Side-chain swaps in a nanobody against an AsnC family regulator

The target is a bacterial AsnC family transcriptional regulator, possibly just one domain of it.

Target sequence: MGLRAYLLIRIADDVSREQAEKALRQVEGMPEVDFADPVVGSYDLVVMVETAQNAGAVAEQICRLAWVKSLEILKITTSFERHRAPAA

Starting nanobody, numbered sequentially rather than by an antibody scheme: EVQLVESGGGLVQTGGSLRLSCTASGSISIFSGMGWYRQVPGTQYELVAGIDSSGSTDYEDSVKGRFTISRDNAKNTLYLQMNSLKPEDTGMYYCAGVNRANYTKSWGQGTQVTVSS

Computed backbone of the complex, before any changes:
Amino acid sequence: MGLRAYLLIRIADDVSREQAEKALRQVEGMPEVDFADPVVGSYDLVVMVETAQNAGAVAEQICRLAWVKSLEILKITTSFERHRAPAA
Amino acid sequence: EVQLVESGGGLVQTGGSLRLSCTASGSISIFSGMGWYRQVPGTQYELVAGIDSSGSTDYEDSVKGRFTISRDNAKNTLYLQMNSLKPEDTGMYYCAGVNRANYTKSWGQGTQVTVSS
Repeated sequence: MGLRAYLLIRIADDVSREQAEKALRQVEGMPEVDFADPVVGSYDLVVMVETAQNAGAVAEQICRLAWVKSLEILKITTSFERHRAPAA
Repeated sequence: EVQLVESGGGLVQTGGSLRLSCTASGSISIFSGMGWYRQVPGTQYELVAGIDSSGSTDYEDSVKGRFTISRDNAKNTLYLQMNSLKPEDTGMYYCAGVNRANYTKSWGQGTQVTVSS
């Protein structure tokens, strides 16, 4: 029963494989994190977070970690949201 | 792109104090959070102190009680007050900010802090 989001993370270029494995364990240890998976593609890590208050605040906390190059947040919704839905 | 420029580094004796400044070329309100990082040559960067948009701060254990991060939005400047400096605090200090719109980091070029015994 909380706010959920995927965090799409790029790891800093100078981070070794060993350091990246430590970073993964650091993220997995955070109470707001459900899972974290290393991936191949435009990003290096996908993290699912769940929080009672603000998924953006968790994203900001993670982005400040020294090994994080960049982060994109995808907030999970229960239905597709379309602007200007016809109501009246 | 907003640029960050650090200043205030230098040589200081053990037990001394320094105040680092990080001035942005534009409004620091574009950053959701900012921090000071340091690197001792041959090691990876470590987050020394961070501050988020609400003013909440966090510190590395080795600097708690000695260092204070603060932000002056009107001057677009981030500060790090460093007291009771130790030789172990020697390193290159960098300022960085996290862009609130796209979560990219903007880094300064660094300022050297050297603490002599």

All structures, and all verdicts on whether a swap helps, harms or preserves binding, are computed rather than measured.

Round 1 makes S32→H/Y103→L in the starting nanobody, our first reference. S32, in CDR1, rests against target E60. Y103, in CDR3, lies across target A59, E60, L71 and I73 and shares a backbone hydrogen bond with L71. With both swaps made, the binder is predicted to grip more loosely than the reference. It has no reliable modelled placement, so neither swap can be singled out, and both are dropped.

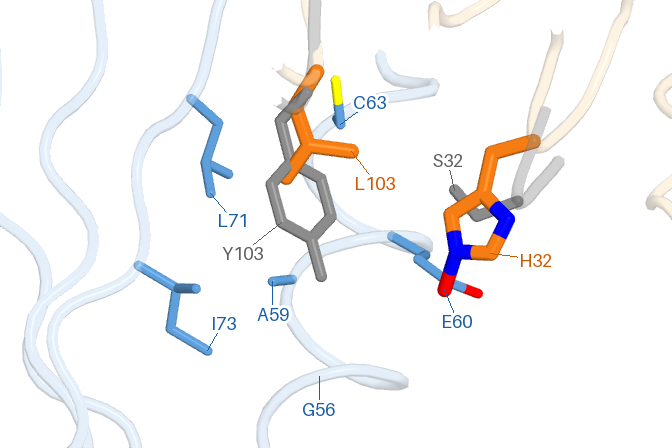
S32→H/Y103→L near target A59, E60, L71 and I73, with old side chains gray, new ones orange and target residues blue. The close-ups each come from a single predicted structure, whose polar contacts are dashed; the text follows the consensus of the predictions, so the two can differ.

Round 2 tries S32→K/D52→N. S32 sits against target E60, while D52, in CDR2, only grazes target R64. The model says the pair weakens the interface. A lysine near a glutamate looks attractive on paper, but no dependable structure emerges to show a salt bridge or explain the loss.

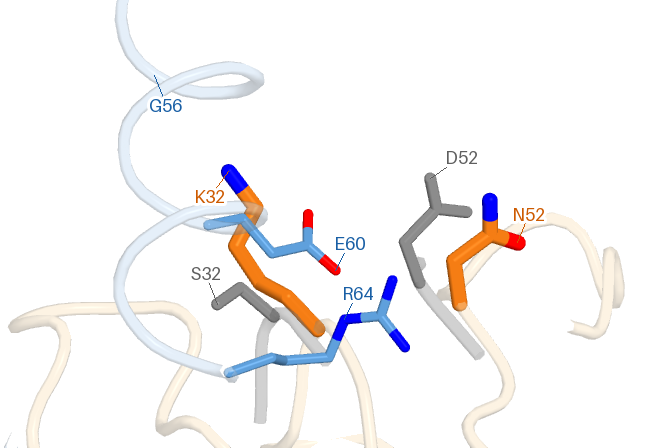
S32→K/D52→N beside target G56, E60 and R64.

Round 3 makes K105→M in CDR3. The lysine leans on target C63 and hydrogen-bonds to the target backbone at C63, L65 and V68, where a helix gives way to a loop. The swap is predicted to weaken binding. The new contacts are uncertain, but methionine is similar in length and lacks the ammonium group, which suggests that lysine's charged, hydrogen-bonding tip is what matters.

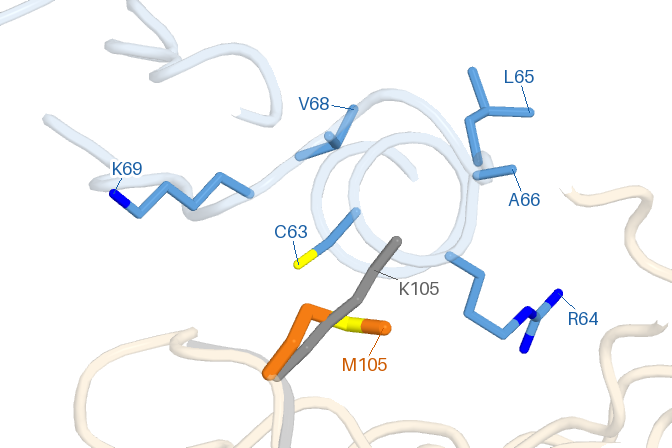
K105→M laid onto the reference pose, with target C63, L65 and V68.

Round 4 combines V98→I/K105→P, both in CDR3. V98 contacts target C63 and R64, next to the backbone that K105 holds. In the prediction, this variant underperforms the reference. It cannot be placed with confidence; losing the lysine's hydrogen bonds is a plausible cause, but the isoleucine's own effect is hidden.

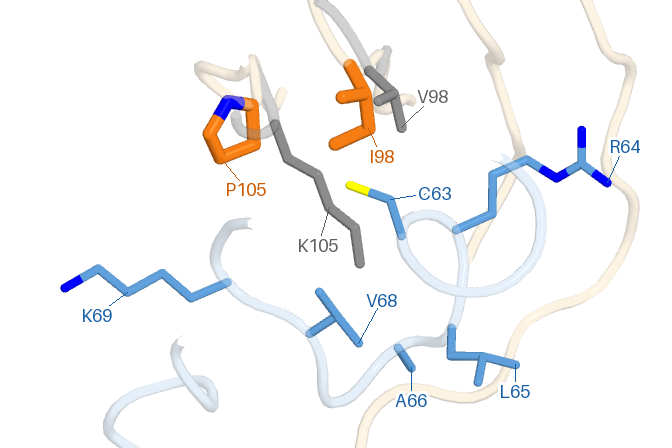
V98→I/K105→P overlaid on the reference pose, near target C63, R64, L65 and V68.

Round 5 tests D52→E/T104→M. D52 brushes target R64, and T104, in CDR3, has no consistent contact with the target. After these swaps, the binder is expected to hold on less tightly than the reference. Its position is unresolved, and the sparse original contacts do not explain the result.

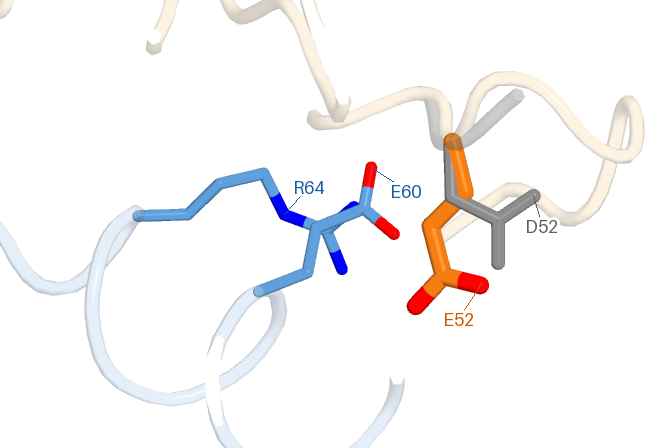
D52→E laid onto the reference pose, with target E60 and R64.

Round 6 makes K105→P alone, replacing the side chain that bonds to the backbone of target C63, L65 and V68. The modelled interface weakens. No trustworthy pose results, but proline cannot donate hydrogen bonds and also constrains the binder's backbone, and either could contribute. The starting design remains the reference.

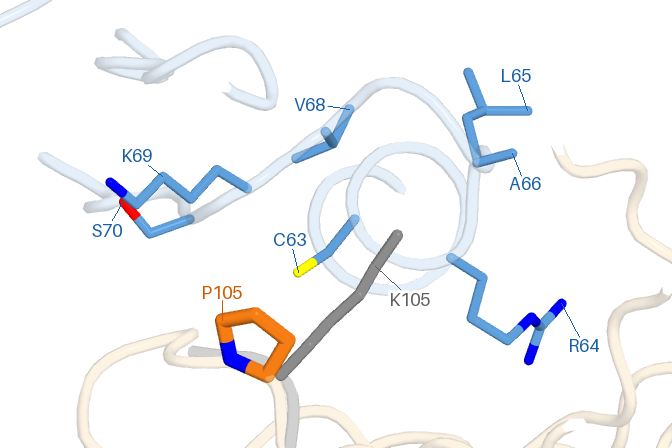
K105→P superimposed on the reference pose, with target C63, L65, V68 and K69.

Round 7 tries Y103→F/T104→N. Y103 covers target A59, E60, L71 and I73, while its neighbor T104 has no steady partner. Binding is predicted to stay about the same, so the reference is kept. F103 lies against target G56, A59, E60 and I73, without the backbone bond to L71, and N104 just reaches L71. The ring probably matters more here than tyrosine's hydroxyl, although the two swaps could be offsetting each other.

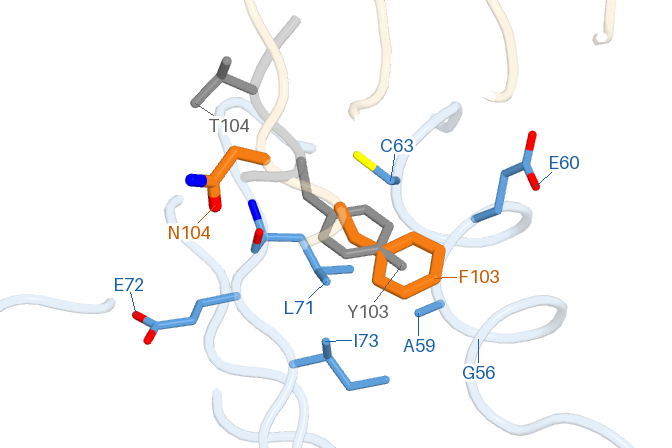
Y103→F/T104→N among target G56, A59, E60, L71 and I73.

Round 8 makes G33→N in CDR1, where the glycine has only glancing contact with target E60 and R64. The variant outperforms the reference in the prediction and takes its place. N33 hydrogen-bonds to E60 and rests against R64. These two target residues lie one helical turn apart, and a neutral side chain seems to reach a surface that glycine leaves largely unused.

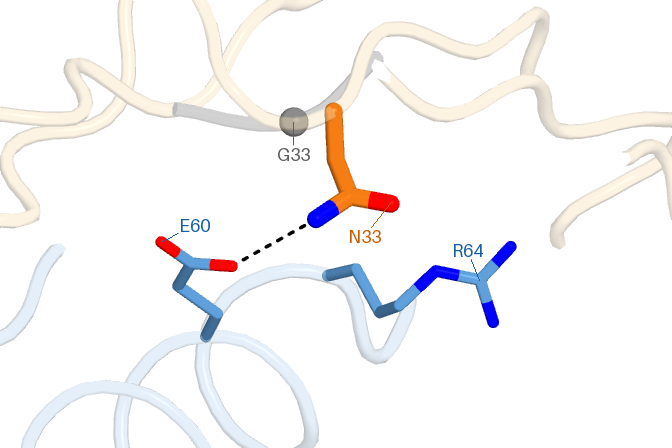
G33→N beside target E60 and R64.

Round 9 tests S32→L. In the reference, now carrying N33, the serine hydrogen-bonds to target E60. With leucine there, the binder is predicted to grip more loosely, and serine stays. L32 touches E60 without bonding to it, and binder Y103 loses its own contact with E60. A small hydroxyl probably suits this carboxylate better than a bulky hydrocarbon does.

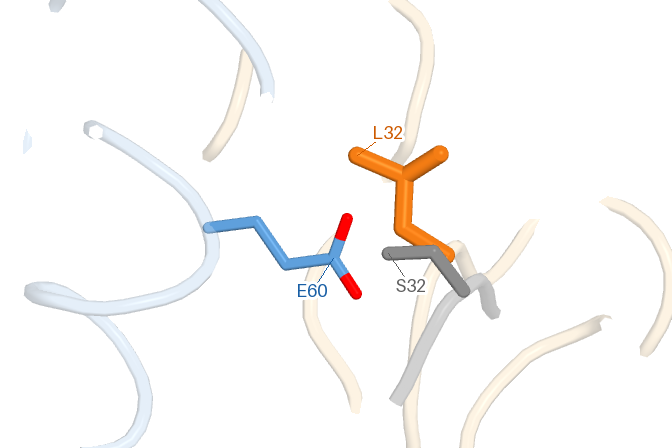
S32→L next to target E60.

Round 10 makes D58→S/V98→I. D58, in CDR2, forms a salt bridge with target R64, and V98 at this stage contacts only target C63. The model says the pair greatly strengthens the interface, and both swaps join N33 in the new reference. S58 hydrogen-bonds to R64, while I98 spans target E60, C63 and R64. In the binder's framework, W107 gains a hydrogen bond to the backbone of target K69, and Q44 loses one to target Q19. Isoleucine's extra carbon may fill space against the helix, but this round cannot divide the credit.

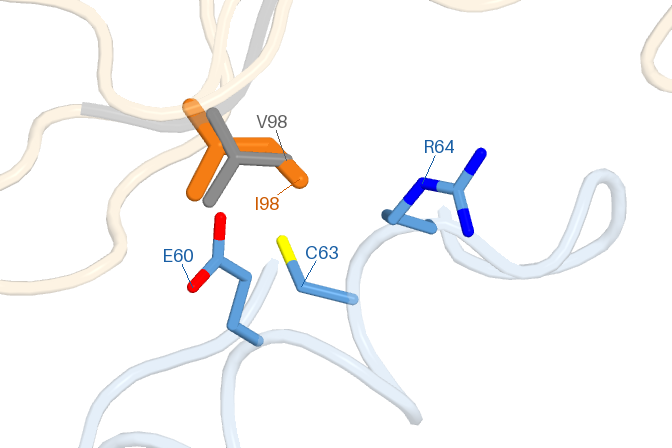
V98→I against target E60, C63 and R64.

Round 11 tries T104→R, at a threonine that now skims target L71. Predicted binding is essentially unchanged, and the reference keeps threonine. Arginine makes the same marginal contact, so its added length and charge probably point away from the interface.

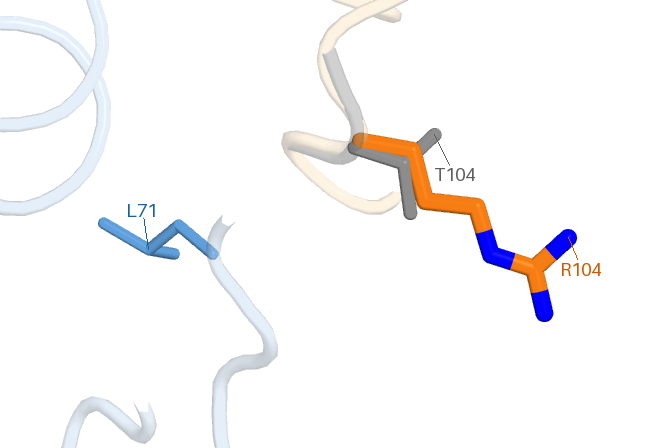
T104→R near target L71.

Round 12 combines I98→N/K105→F. I98 lies on target E60, C63 and R64, and K105 bonds to the target backbone at the end of that helix. The variant is computed to fall far below the reference. It has no credible pose, but one swap makes a nonpolar contact polar and the other removes a hydrogen-bond donor, so both could be costly.

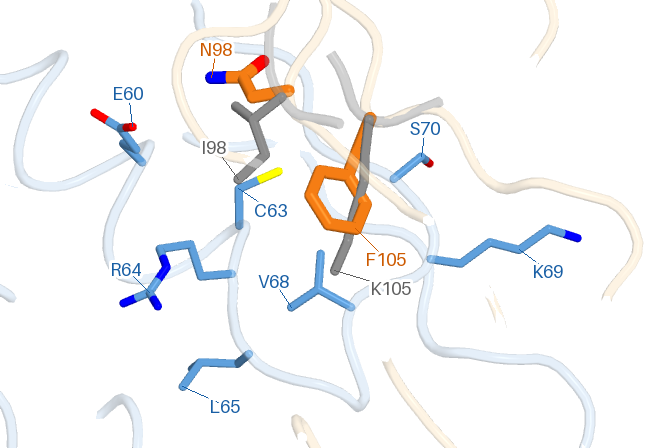
I98→N/K105→F laid onto the reference pose, with target E60, C63, R64, L65 and V68.

Round 13 makes N33→G/I98→V, restoring two starting residues. In the current reference, N33 both touches and hydrogen-bonds to target R64, and I98 covers target E60, C63 and R64. Once both are reverted, the predicted grip is far looser. G33 has no lasting contact, V98 reaches only C63, and binder S58 loses its bond to R64. This variant is simply the starting design with D58→S, so the serine alone seems unable to supply the gains made so far.

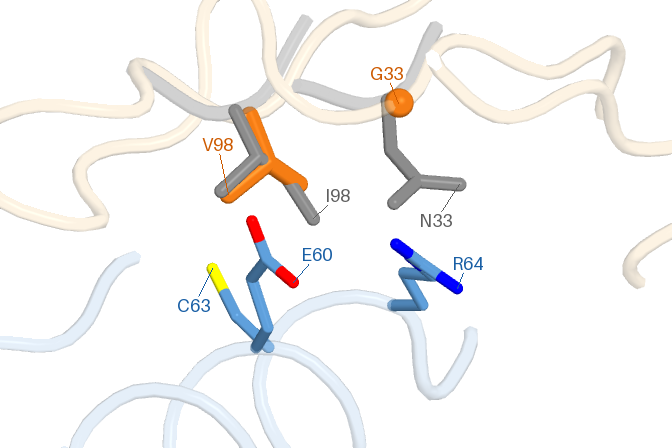
N33→G/I98→V beside target E60, C63 and R64.

Round 14 tests I98→Q/T104→W. I98 sits on target E60, C63 and R64, while T104 scarcely meets target L71. The model reports a much weaker interface and cannot settle on a placement. Glutamine's amide may suit the site poorly, or tryptophan may be too bulky even where arginine is tolerated; the round does not distinguish these.

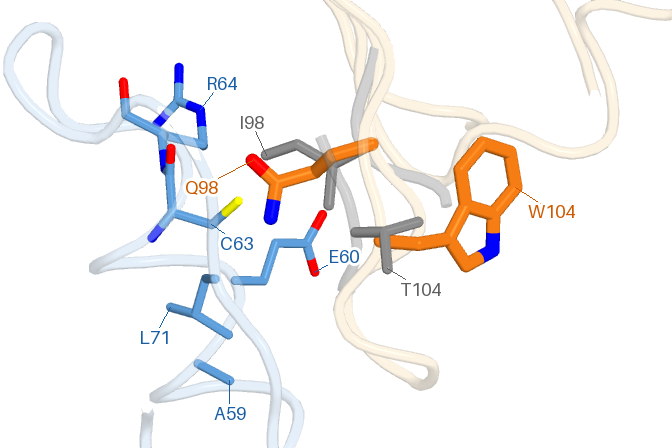
I98→Q/T104→W overlaid on the reference pose, near target E60, C63, R64 and L71.

Round 15 tries N33→W/K105→P. N33 bonds to target R64, and K105 to the backbone of target C63, L65 and V68. The pair is predicted to weaken binding sharply. W33 still lies against R64, but P105 only grazes target C63, V68 and K69. Binder Y45 loses contact with target A66, and the hydrogen bonds from binder S58 and W107 disappear. Binder R100 gains a salt bridge to target E60 and binder T104 meets target S70, evidently without compensating. Proline is the likelier culprit given round 6, which leaves tryptophan's own effect unknown.

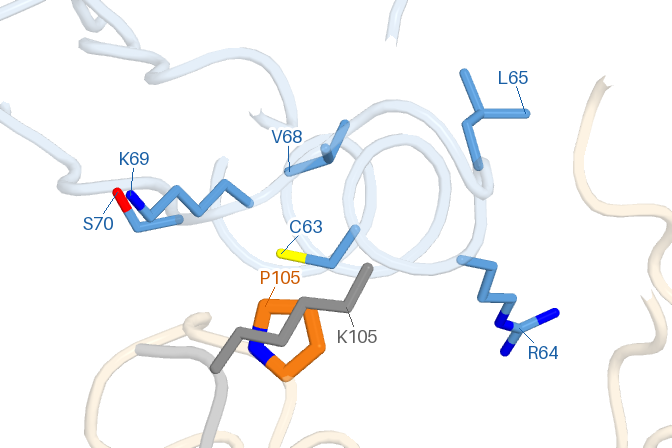
K105→P with target C63, L65, V68, K69 and S70.

Round 16 makes K105→V alone, again at the residue holding the backbone of target C63, L65 and V68. Its predicted standing is far below the reference, and its placement is uncertain. Valine is short and has no side-chain donor. Together with the methionine and proline results, this suggests that nonpolar contact cannot replace the lysine's hydrogen bonds.

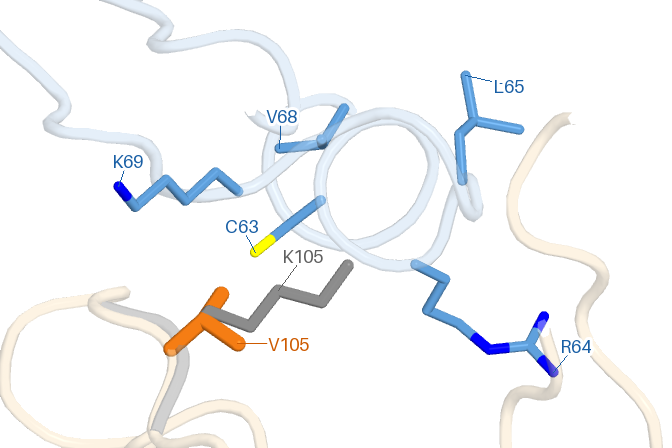
K105→V superimposed on the reference pose, with target C63, L65 and V68.

Round 17 tests Y103→W. In this reference the tyrosine lies over target G56, A59, E60 and I73. With tryptophan in place, the binder is expected to grip far more loosely, so tyrosine stays. W103 keeps those partners and adds target L71, while binder R100 gains contact with E60 and binder Y45 leaves target A66. The contacts do not readily explain so large a loss, though the bigger ring may shift how the nanobody sits.

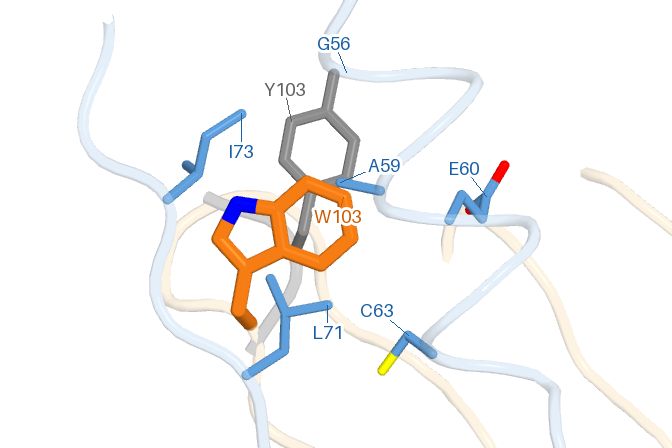
Y103→W among target G56, A59, E60, L71 and I73.

Round 18 makes N33→Y, replacing the asparagine that touches and hydrogen-bonds to target R64. The model says this strengthens the interface, and the variant becomes the reference. Y33 lies against R64, although neither it nor binder S58 now hydrogen-bonds to that residue. Aromatic rings often interact well with arginine's flat, positively charged end, and such a contact may outweigh the lost bonds.

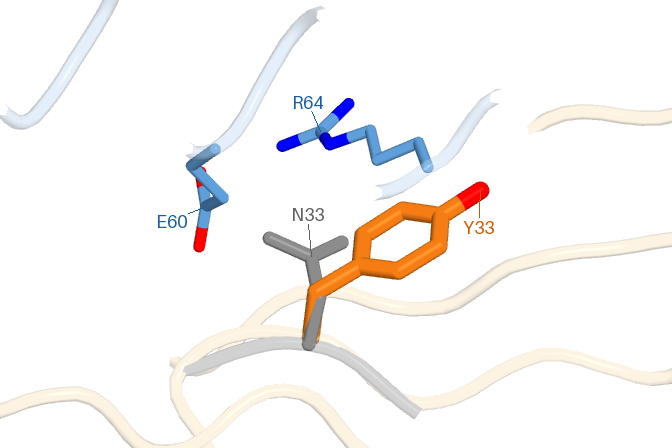
N33→Y beside target E60 and R64.

Round 19 tries Y33→E, exchanging the ring that rests on target R64 for an acid. The variant is predicted to underperform the reference and is set aside. E33 forms a salt bridge with R64 but also sits close to the negative charge of target E60, and binder I98 loses contact with E60. Repulsion and the loss of the ring probably cost more than the salt bridge returns.

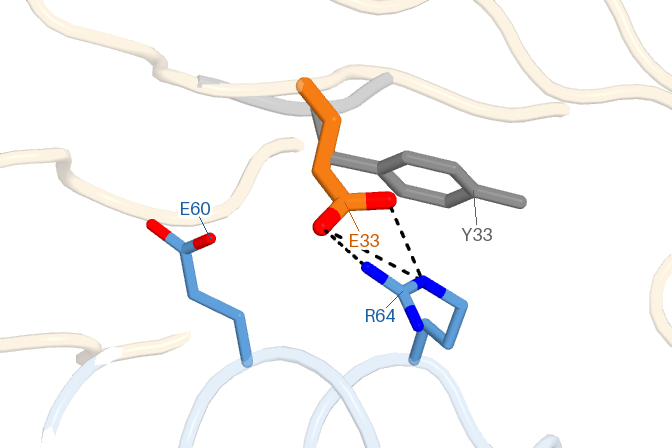
Y33→E beside target E60 and R64.

The best design overall is the one from round 18. It carries G33→Y/D58→S/V98→I relative to the start, is predicted to bind far better, and has a confidently modelled interface.

Final sequence: EVQLVESGGGLVQTGGSLRLSCTASGSISIFSYMGWYRQVPGTQYELVAGIDSSGSTSYEDSVKGRFTISRDNAKNTLYLQMNSLKPEDTGMYYCAGINRANYTKSWGQGTQVTVSS

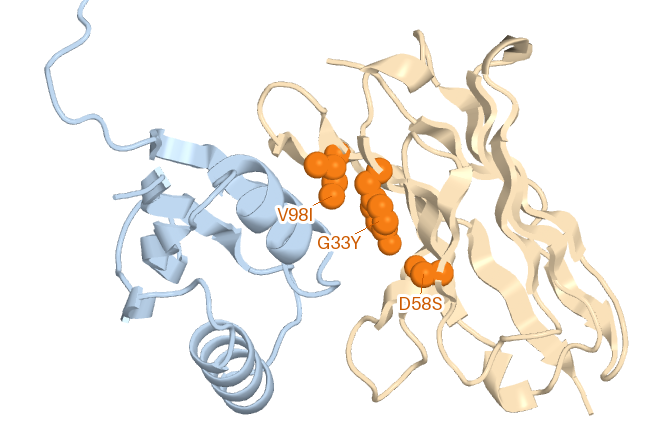
The whole final complex, with the target pale blue, the binder pale orange and side chains that differ from the start as orange spheres.

The predictions favor a binder that covers the target helix bearing E60, C63 and R64 and hydrogen-bonds to the backbone where that helix ends. Lysine at binder position 105 supplies those bonds, and methionine, proline and valine each lower predicted binding. Isoleucine is the favored residue at binder 98, though it is never tested alone, and variants with a polar amide there fare badly alongside other swaps. At binder 33, asparagine improves on glycine and tyrosine improves on asparagine, apparently by covering target R64.

Binder 103 is best left as a single aromatic ring, tyrosine or perhaps phenylalanine, and binder 32 as a small serine that can bond to target E60. Binder S58 belongs to the favored combination without a demonstrated benefit of its own, and binder 104 is peripheral enough to accept arginine. The framework also takes part, untested by any swap: Y37, Y45 and W107 bond to the backbone of target R64, D13 and K69 respectively, and Q44 touches target Q19.

On the binder, the predictions argue against leucine at 32, glutamate at 33, tryptophan at 103 and giving up the lysine at 105. Because target E60 and R64 place opposite charges side by side, they favor a well-fitted neutral side chain over that patch, even when a salt bridge is available.